# Refining a minibinder against a DUF4274 protein

The binder covers a loop-rich, largely acidic surface of a DUF4274 domain-containing protein from Bacteroidota, where glutamates and aspartates lie among aromatic side chains and an exposed methionine. All structures and effects on binding described here are a model's predictions, untested by any assay.

Target sequence: MKKQITEEQLDAMISERVVAFAEKGNPRLWHQMAMEWNWDSDSPFLHWLIDNPATDKGTVLMIYWRFGPRYWCQYTNKEDALGHTSLVKGYETVNYIEAKYLSGFYPNACFAFDPNVEDESGTIWAKEYLDIPAVRELPAEMYRKIEGEQVEEPMGFEEGMPPELTAQLDELLELYDTDGDDEEADD

Starting binder sequence: MTTEEKLILYAEKIEKLEELVEEFKELAENSADDFELKEMYMNRHFRAVHKYNKYKRLYDREAAK

Co-folded model of the target and the binder:
Amino acid sequence: MKKQITEEQLDAMISERVVAFAEKGNPRLWHQMAMEWNWDSDSPFLHWLIDNPATDKGTVLMIYWRFGPRYWCQYTNKEDALGHTSLVKGYETVNYIEAKYLSGFYPNACFAFDPNVEDESGTIWAKEYLDIPAVRELPAEMYRKIEGEQVEEPMGFEEGMPPELTAQLDELLELYDTDGDDEEADD
Amino acid sequence: MTTEEKLILYAEKIEKLEELVEEFKELAENSADDFELKEMYMNRHFRAVHKYNKYKRLYDREAAK
């Protein structure tokens, strides 16, 4: 028998399971999850990584650049972005990561990431959005590569989730129903 | 994992991502009246393209061995 819950409630339950899974893992696993993650600026898992001092400095640098920080250089402050909710969140997230990274919040730097060279997709993150007029520069330290282990691309992950996490989520989803058509029937 | 096993996994990823790239582009085009919804689907489209390019390059590299 499936219970009815909202999509927001299900998303929160999923996020709790992802974080619980990650808490039993290690920094290499976290790096691999982030490599394959679906990159939403409002992701509780990515925020958990950013707020965790055990997250590798290279992992955070990768997260930072994959949020496209050069795009946010067109805004001088939150008020410039204020007319669009998604722009405010993106602007705030990029600045939040910068502050933590520059403060020395992440003491371990074991995993390689270089924004100045092609990643596996052929993207050079340091060169993205150069055609957009910028009103600020990114801190020079954010352009410094992290030397270390080249973490191997994860095999079998789905949007950052290892197979055993996906299996746990599939079992959870069998207990609940959030079908959008049902919301009109109630109220 | 063998080269053949890797190629099969990469091809499966490529096929799924081709569908997502087109789906998110269509959803963004159908959301022209809602800036935030259009931006959300365009971001998802971009991320699917980025992943598609990654798995395409991984496939080509492995196939060349």

The 65-residue binder lays helix 1 against the target's M155–E158 stretch, while helix 2 runs from target H84 past W39 and E36 to the loop around S121. Each step changes the template, the best binder so far, and is compared with it. Both chains have an E36.

## Along helix 2

The first step, K6R+E36L+E39V, ranks worse. Binder R6 settles against target M155 and V39 against target L87, while binder L36 touches target G83 and H84. Leucine cannot keep the glutamate's hydrogen bonds to target T85, and the added nonpolar contact may not repay that loss.

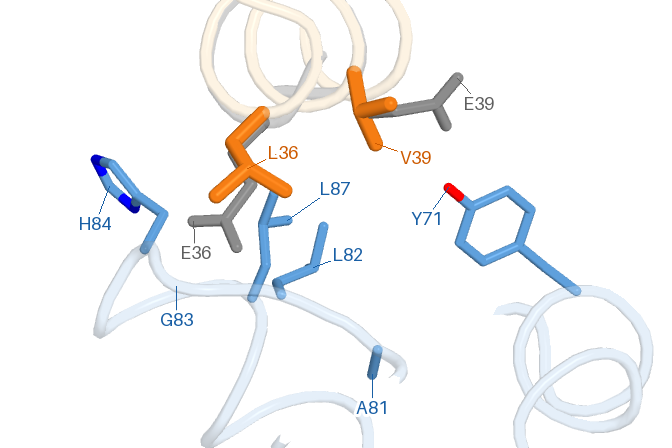
E36L and E39V near target G83, H84 and L87, with old side chains in gray, new ones in orange and target residues in blue. The close-ups each come from a single predicted structure, whose polar contacts are dashed; the text follows the consensus of the predictions, so the two can differ.

Y10D+K54L+Y55H is predicted to be severely damaging, leaving no reliable placement on the target. In the template, binder Y10 rests on target M155, K54 forms a salt bridge with target E153, and Y55 hydrogen-bonds to target E36. Removing a positive charge and adding a negative one probably suits this acidic surface poorly.

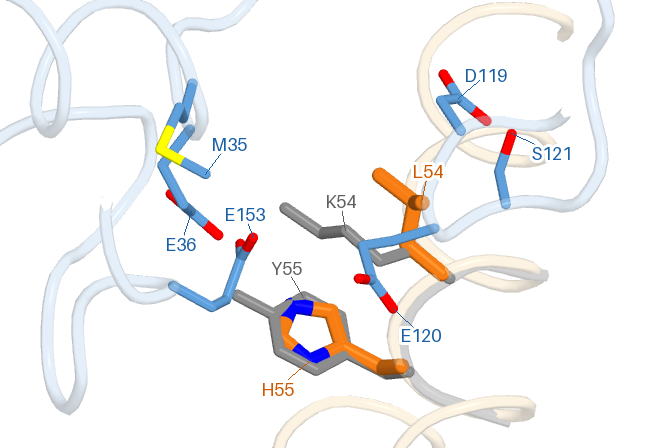
K54L and Y55H overlaid on the template, near target E36, E120, S121 and E153.

With H50A+K51L, the modelled interface deteriorates sharply and the binding mode becomes uncertain. Binder H50 hydrogen-bonds to target D119 and S121, and K51 grips both the backbone and carboxylate of target E36. Neither replacement has a polar group to continue these bonds.

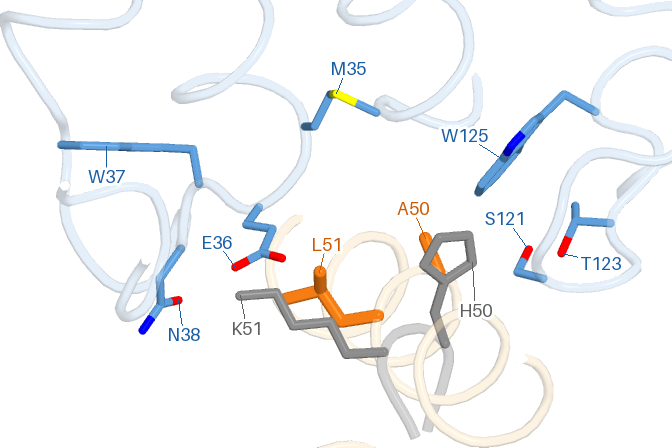
H50A and K51L near target E36, S121 and W125.

## Around the target's H84 and T85

F35L+E39Q is predicted to weaken binding. Binder F35 lies against target H84, a contact that the smaller leucine fails to hold, and Q39 only grazes target Y71 and L87. Binder E36 also loses its packing against target T85, suggesting that this end of the helix loosens.

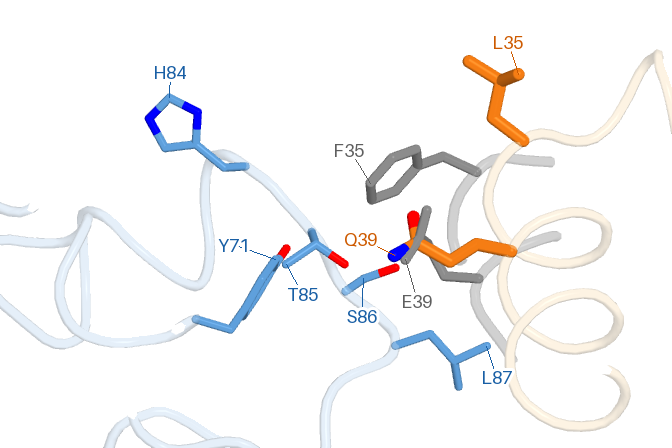
F35L and E39Q near target Y71, H84, T85 and L87.

F35A+Y55K+R61H ranks far worse, with no convincing docked arrangement. It removes the binder's ring at target H84, the tyrosine bonded to target E36 and the arginine paired with target E120. Histidine, short and mostly neutral, is an unlikely substitute in that salt bridge, though the changes cannot be judged separately.

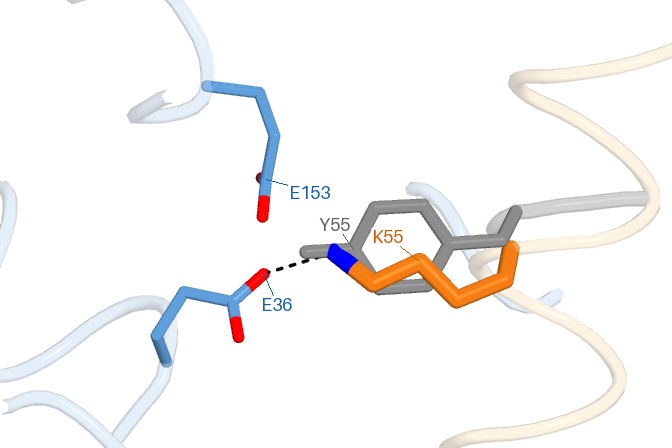
Y55K near target E36 and E153.

F35L+E36D+Y55M is also predicted to be highly damaging, and its position on the target is unresolved. Beyond losing the ring at 35, it shortens the binder's acid that reaches target T85 and removes the hydroxyl bonded to target E36. Since F35L appeared in a milder setback, the other changes probably contribute.

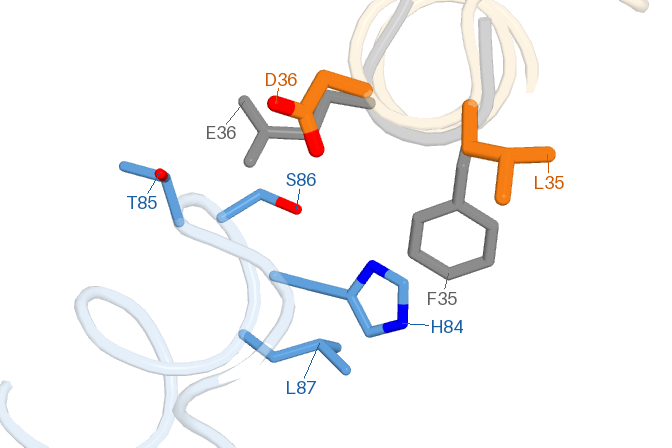
E36D and F35L overlaid on the template, near target H84 and T85.

## The charged middle of the interface

R47L+R61K ranks worse. Binder K61 preserves the salt bridge to target E120. Binder L47 touches target W39 and D40 but cannot donate the arginine's hydrogen bond to the W39 backbone, and binder K51 loses its salt bridge to target E36. A thinner polar network may explain the decline.

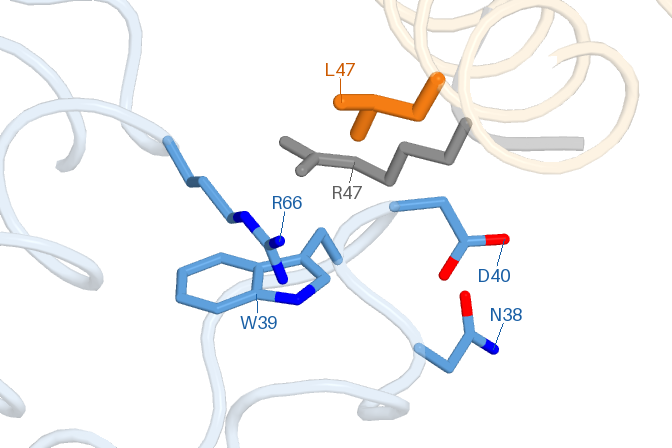
R47L near target N38, W39 and D40.

The modelled interface deteriorates with K51L+Y55H. Binder H55 still hydrogen-bonds to target E36, whereas L51 merely lies against target E36 and N38, probably leaving that acid less well compensated. Binder K13 also loses its salt bridge to target E158. Both changes appeared in much larger failures, which points toward their companions there, including H50A and K54L.

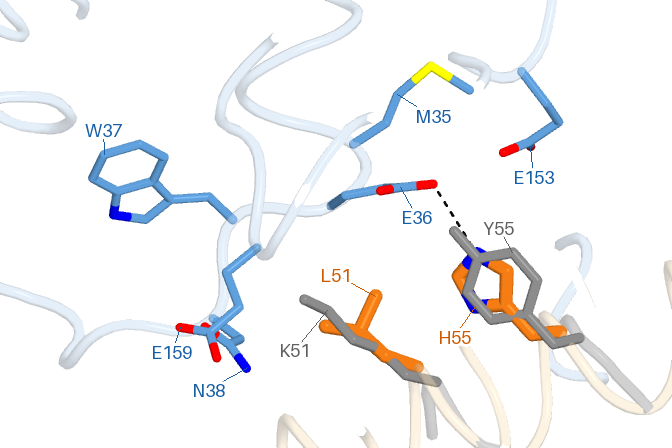
K51L and Y55H near target E36, N38 and E159.

K13R+E36L+L58E is predicted to weaken binding greatly, and no dependable complex emerges. Binder K13 bridges target E36 and E158, a geometry arginine may not reproduce, and the binder's bonds to target T85 are again sacrificed. The new E58 would also bring a negative charge near target E120 and E153, where repulsion is plausible.

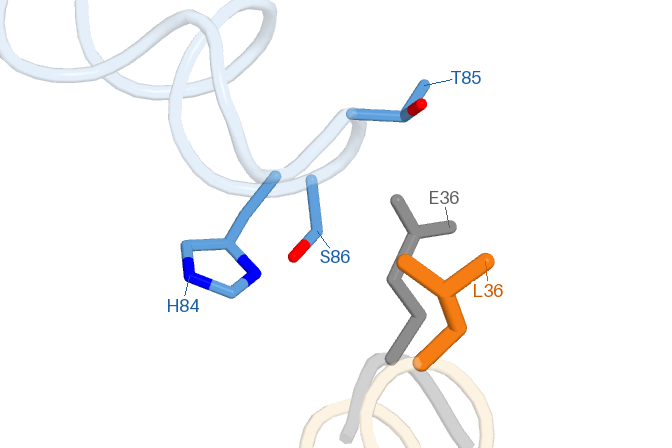
Binder E36L overlaid on the template, near target H84, T85 and S86.

K13I+K54Y+Y55F ranks far worse and cannot be placed with confidence. The binder gives up the lysines paired with target E36, E158 and E153, along with the hydroxyl of Y55. The likely problem is a greasier face that offers these carboxylates little in exchange for their water.

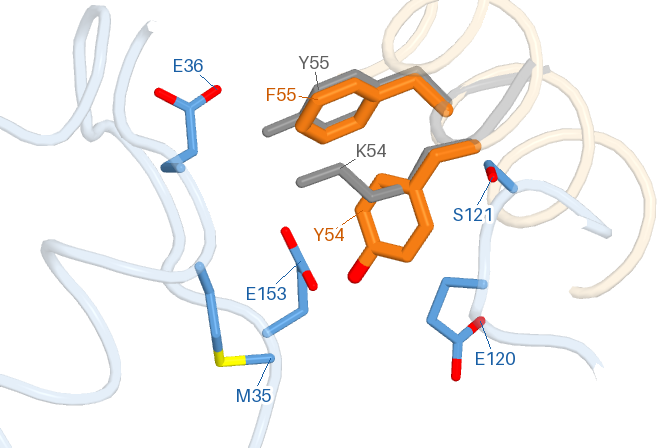
K54Y and Y55F overlaid on the template, near target E36, E120 and E153.

For K51N+N53T+K54Y, the predicted damage is again severe, with no trustworthy binding mode. Binder N53, which rests on target S121, becomes a branched residue less comfortable in a helix. Perhaps more importantly, neither asparagine nor tyrosine can replace the lysines' salt bridges to target E36 and E153.

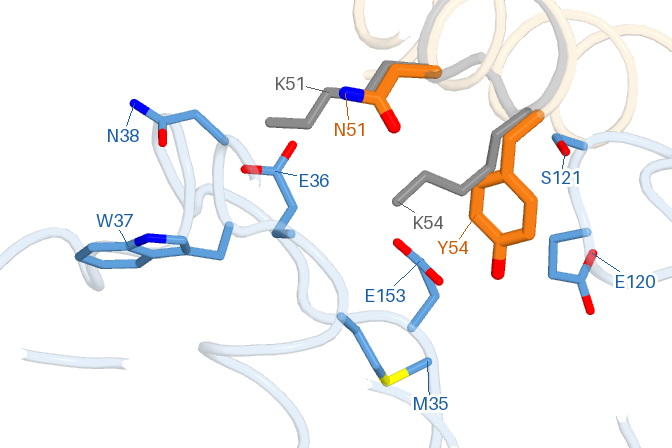
K51N and K54Y overlaid on the template, near target E36, S121 and E153.

## The target's S121 loop and acidic tail

H50R+K54Y+Y55F makes the modelled interface deteriorate drastically, to the point that the docking is uncertain. It replaces the binder's histidine at target D119 and S121 while removing the charge facing target E153 and the hydroxyl facing target E36. Any benefit from the added arginine is insufficient here.

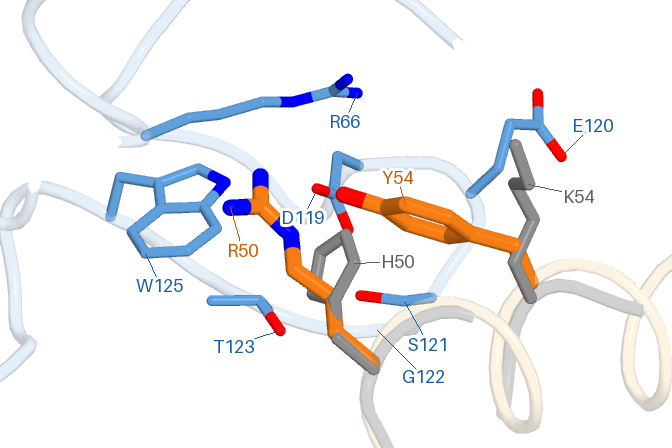
H50R and K54Y overlaid on the template, near target D119, S121 and W125.

L17Y+H50R is predicted to be advantageous and becomes the template. Binder L17 had no lasting contact, but Y17 hydrogen-bonds to target E159, which binder K16 now engages too. Binder R50 gives up the histidine's bonds to target D119 and S121, stays against W125, and reaches T123 with a hydrogen bond and E128 with a salt bridge. Both new side chains supply donors to acids, although their shares of the gain are unknown. H50R alone therefore seems unlikely to explain the previous failure.

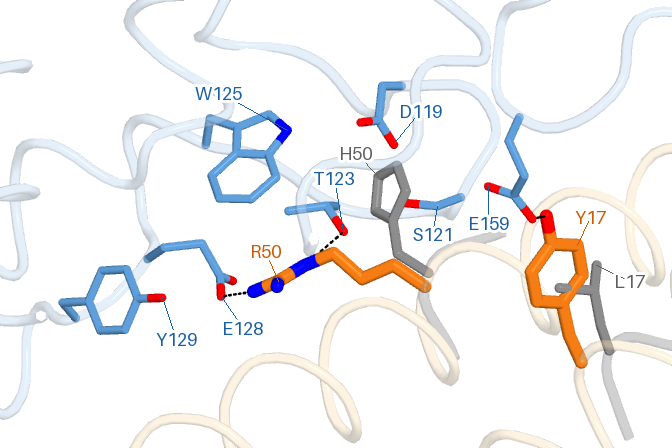
H50R and L17Y near target T123, W125, E128 and E159.

K54W+R61H ranks far worse, without a credible pose. Binder K54 fits among target E120, S121 and E153, where tryptophan would bring bulk but no charge, and R61H threatens the salt bridge to target E120. Every replacement of K54 has accompanied a large loss, which implicates the lysine, though it is never changed alone.

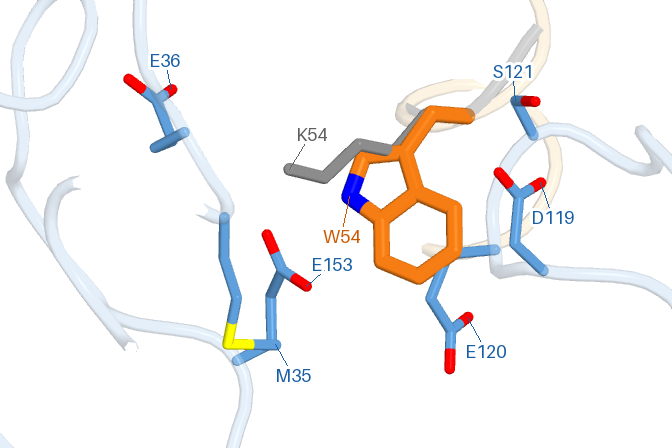
K54W overlaid on the template, near target E120, S121 and E153.

With L9W+F46E+R47A, the modelled interface improves, and all three changes enter the template. Binder W9 extends the leucine's contact with target M155 to G156, plausibly because a broad ring covers more of the loop. Binder E46 hydrogen-bonds to target Y129, where phenylalanine made no stable contact, but sits near the like-charged target E128. These gains apparently outweigh the costs: binder A47 abandons target W39 and D40, K13 loses its bonds to target E36 and F157, and Y17 its bond to target E159.

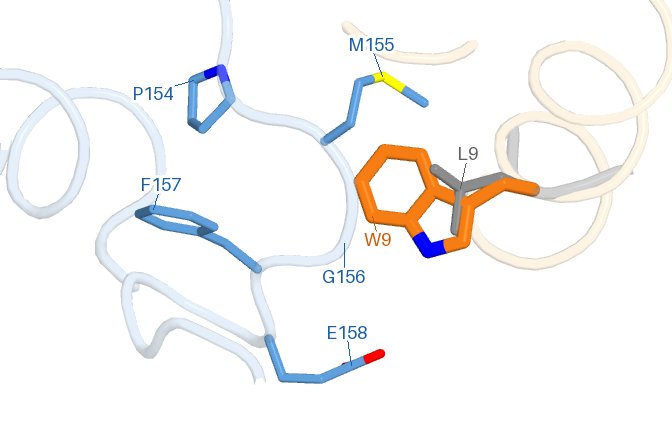
L9W near target M155, G156 and F157.

E46R+R50A is predicted to be damaging. Binder R46 only brushes target Y129, and A50 is too short to keep the arginine's contacts with target T123, W125 and E128. Moving the positive charge one helical turn removes the like-charge pairing but does not recreate the salt bridge, suggesting that placement matters as well as charge.

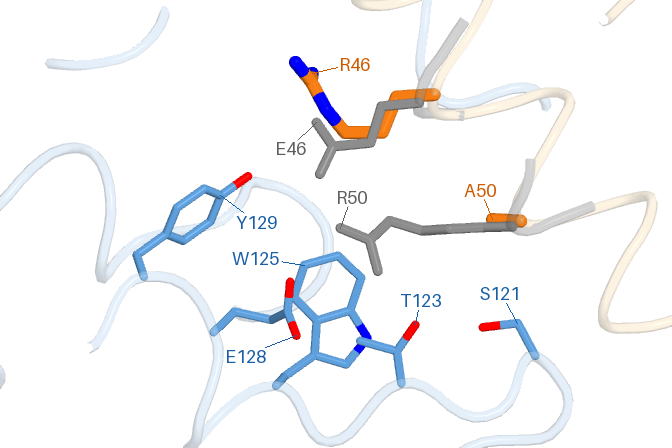
E46R and R50A near target W125, E128 and Y129.

## The patch around the target's L87

F35Y+E39T is predicted to be tolerated, ranking about level, so the template stays. Binder Y35 sits against target H84 and L87 more firmly than the phenylalanine does in this template, while T39, like the glutamate before it, makes only fleeting contact. Small losses at target M155, S86 and E153 may offset the gain.

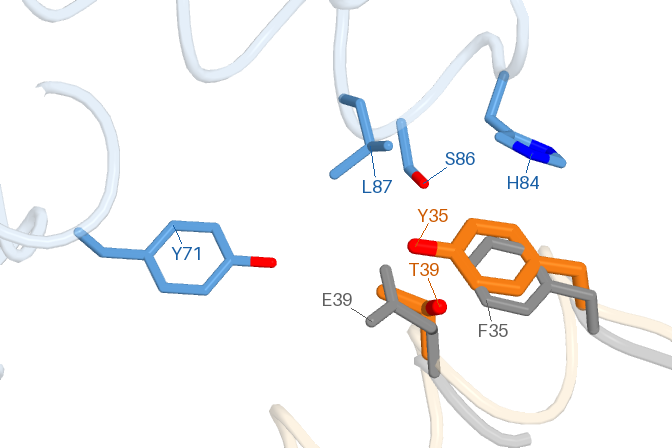
F35Y and E39T near target H84, S86 and L87.

E12Y+N43F+A47N is predicted to strengthen binding and is carried forward. None of the three old side chains held a steady contact. Binder Y12 hydrogen-bonds to target E158, replacing an acid with a donor, and F43 nestles against target Y71, L87 and Y129, a patch that suits a nonpolar ring. Binder N47 restores the hydrogen bond to the target's W39 backbone and adds one to D40. Binder K13 also recovers its lost bonds. No single change can take the credit.

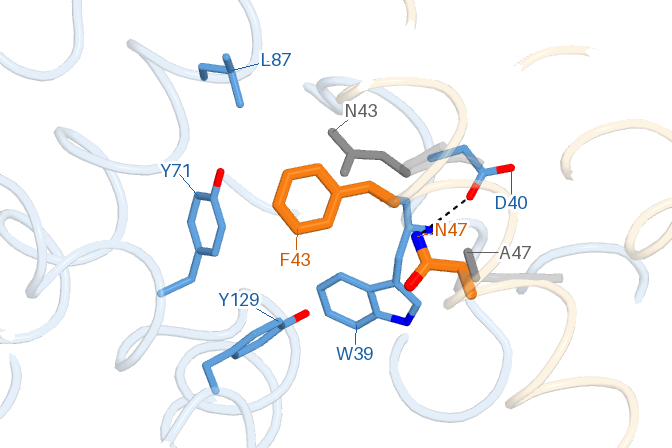
N43F and A47N near target W39, D40, Y71, L87 and Y129.

## What this surface asks of a binder

That design is the best overall, ranking far above the start with a confidently modelled interface. It differs by L9W, E12Y, L17Y, N43F, F46E, R47N and H50R.

Final binder sequence: MTTEEKLIWYAYKIEKYEELVEEFKELAENSADDFELKEMYMFRHENAVRKYNKYKRLYDREAAK

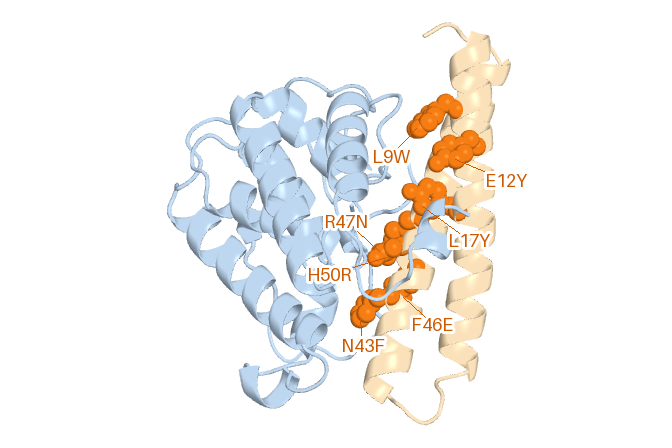
The final complex, with the target in pale blue, the binder in pale orange and side chains that differ from the start as orange spheres.

The predictions favor long, positive side chains facing the target's acids: binder K13 and K16 at E158, K51 at E36, K54 at E153, R50 at E128, and R57 and R61 at E118 and E120. The case for keeping K54 is the most consistent, although all the evidence comes from combined changes.

Around these charges, they favor aromatic residues: binder W9 and Y10 over target M155, F43 on the Y71–L87–Y129 patch, and Y12, Y17 and Y55 offering hydroxyls to target glutamates. Binder position 35 appears to accept phenylalanine or tyrosine, and position 47 can do without arginine, with asparagine supplying hydrogen bonds there.

The predictions argue against replacing the central lysines with neutral or bulky residues, shrinking position 50 to alanine, or removing the hydrogen-bonding group at 55. New acids beside target acids deserve caution, though binder E46 suggests that one can be accommodated when it has a hydrogen-bond partner.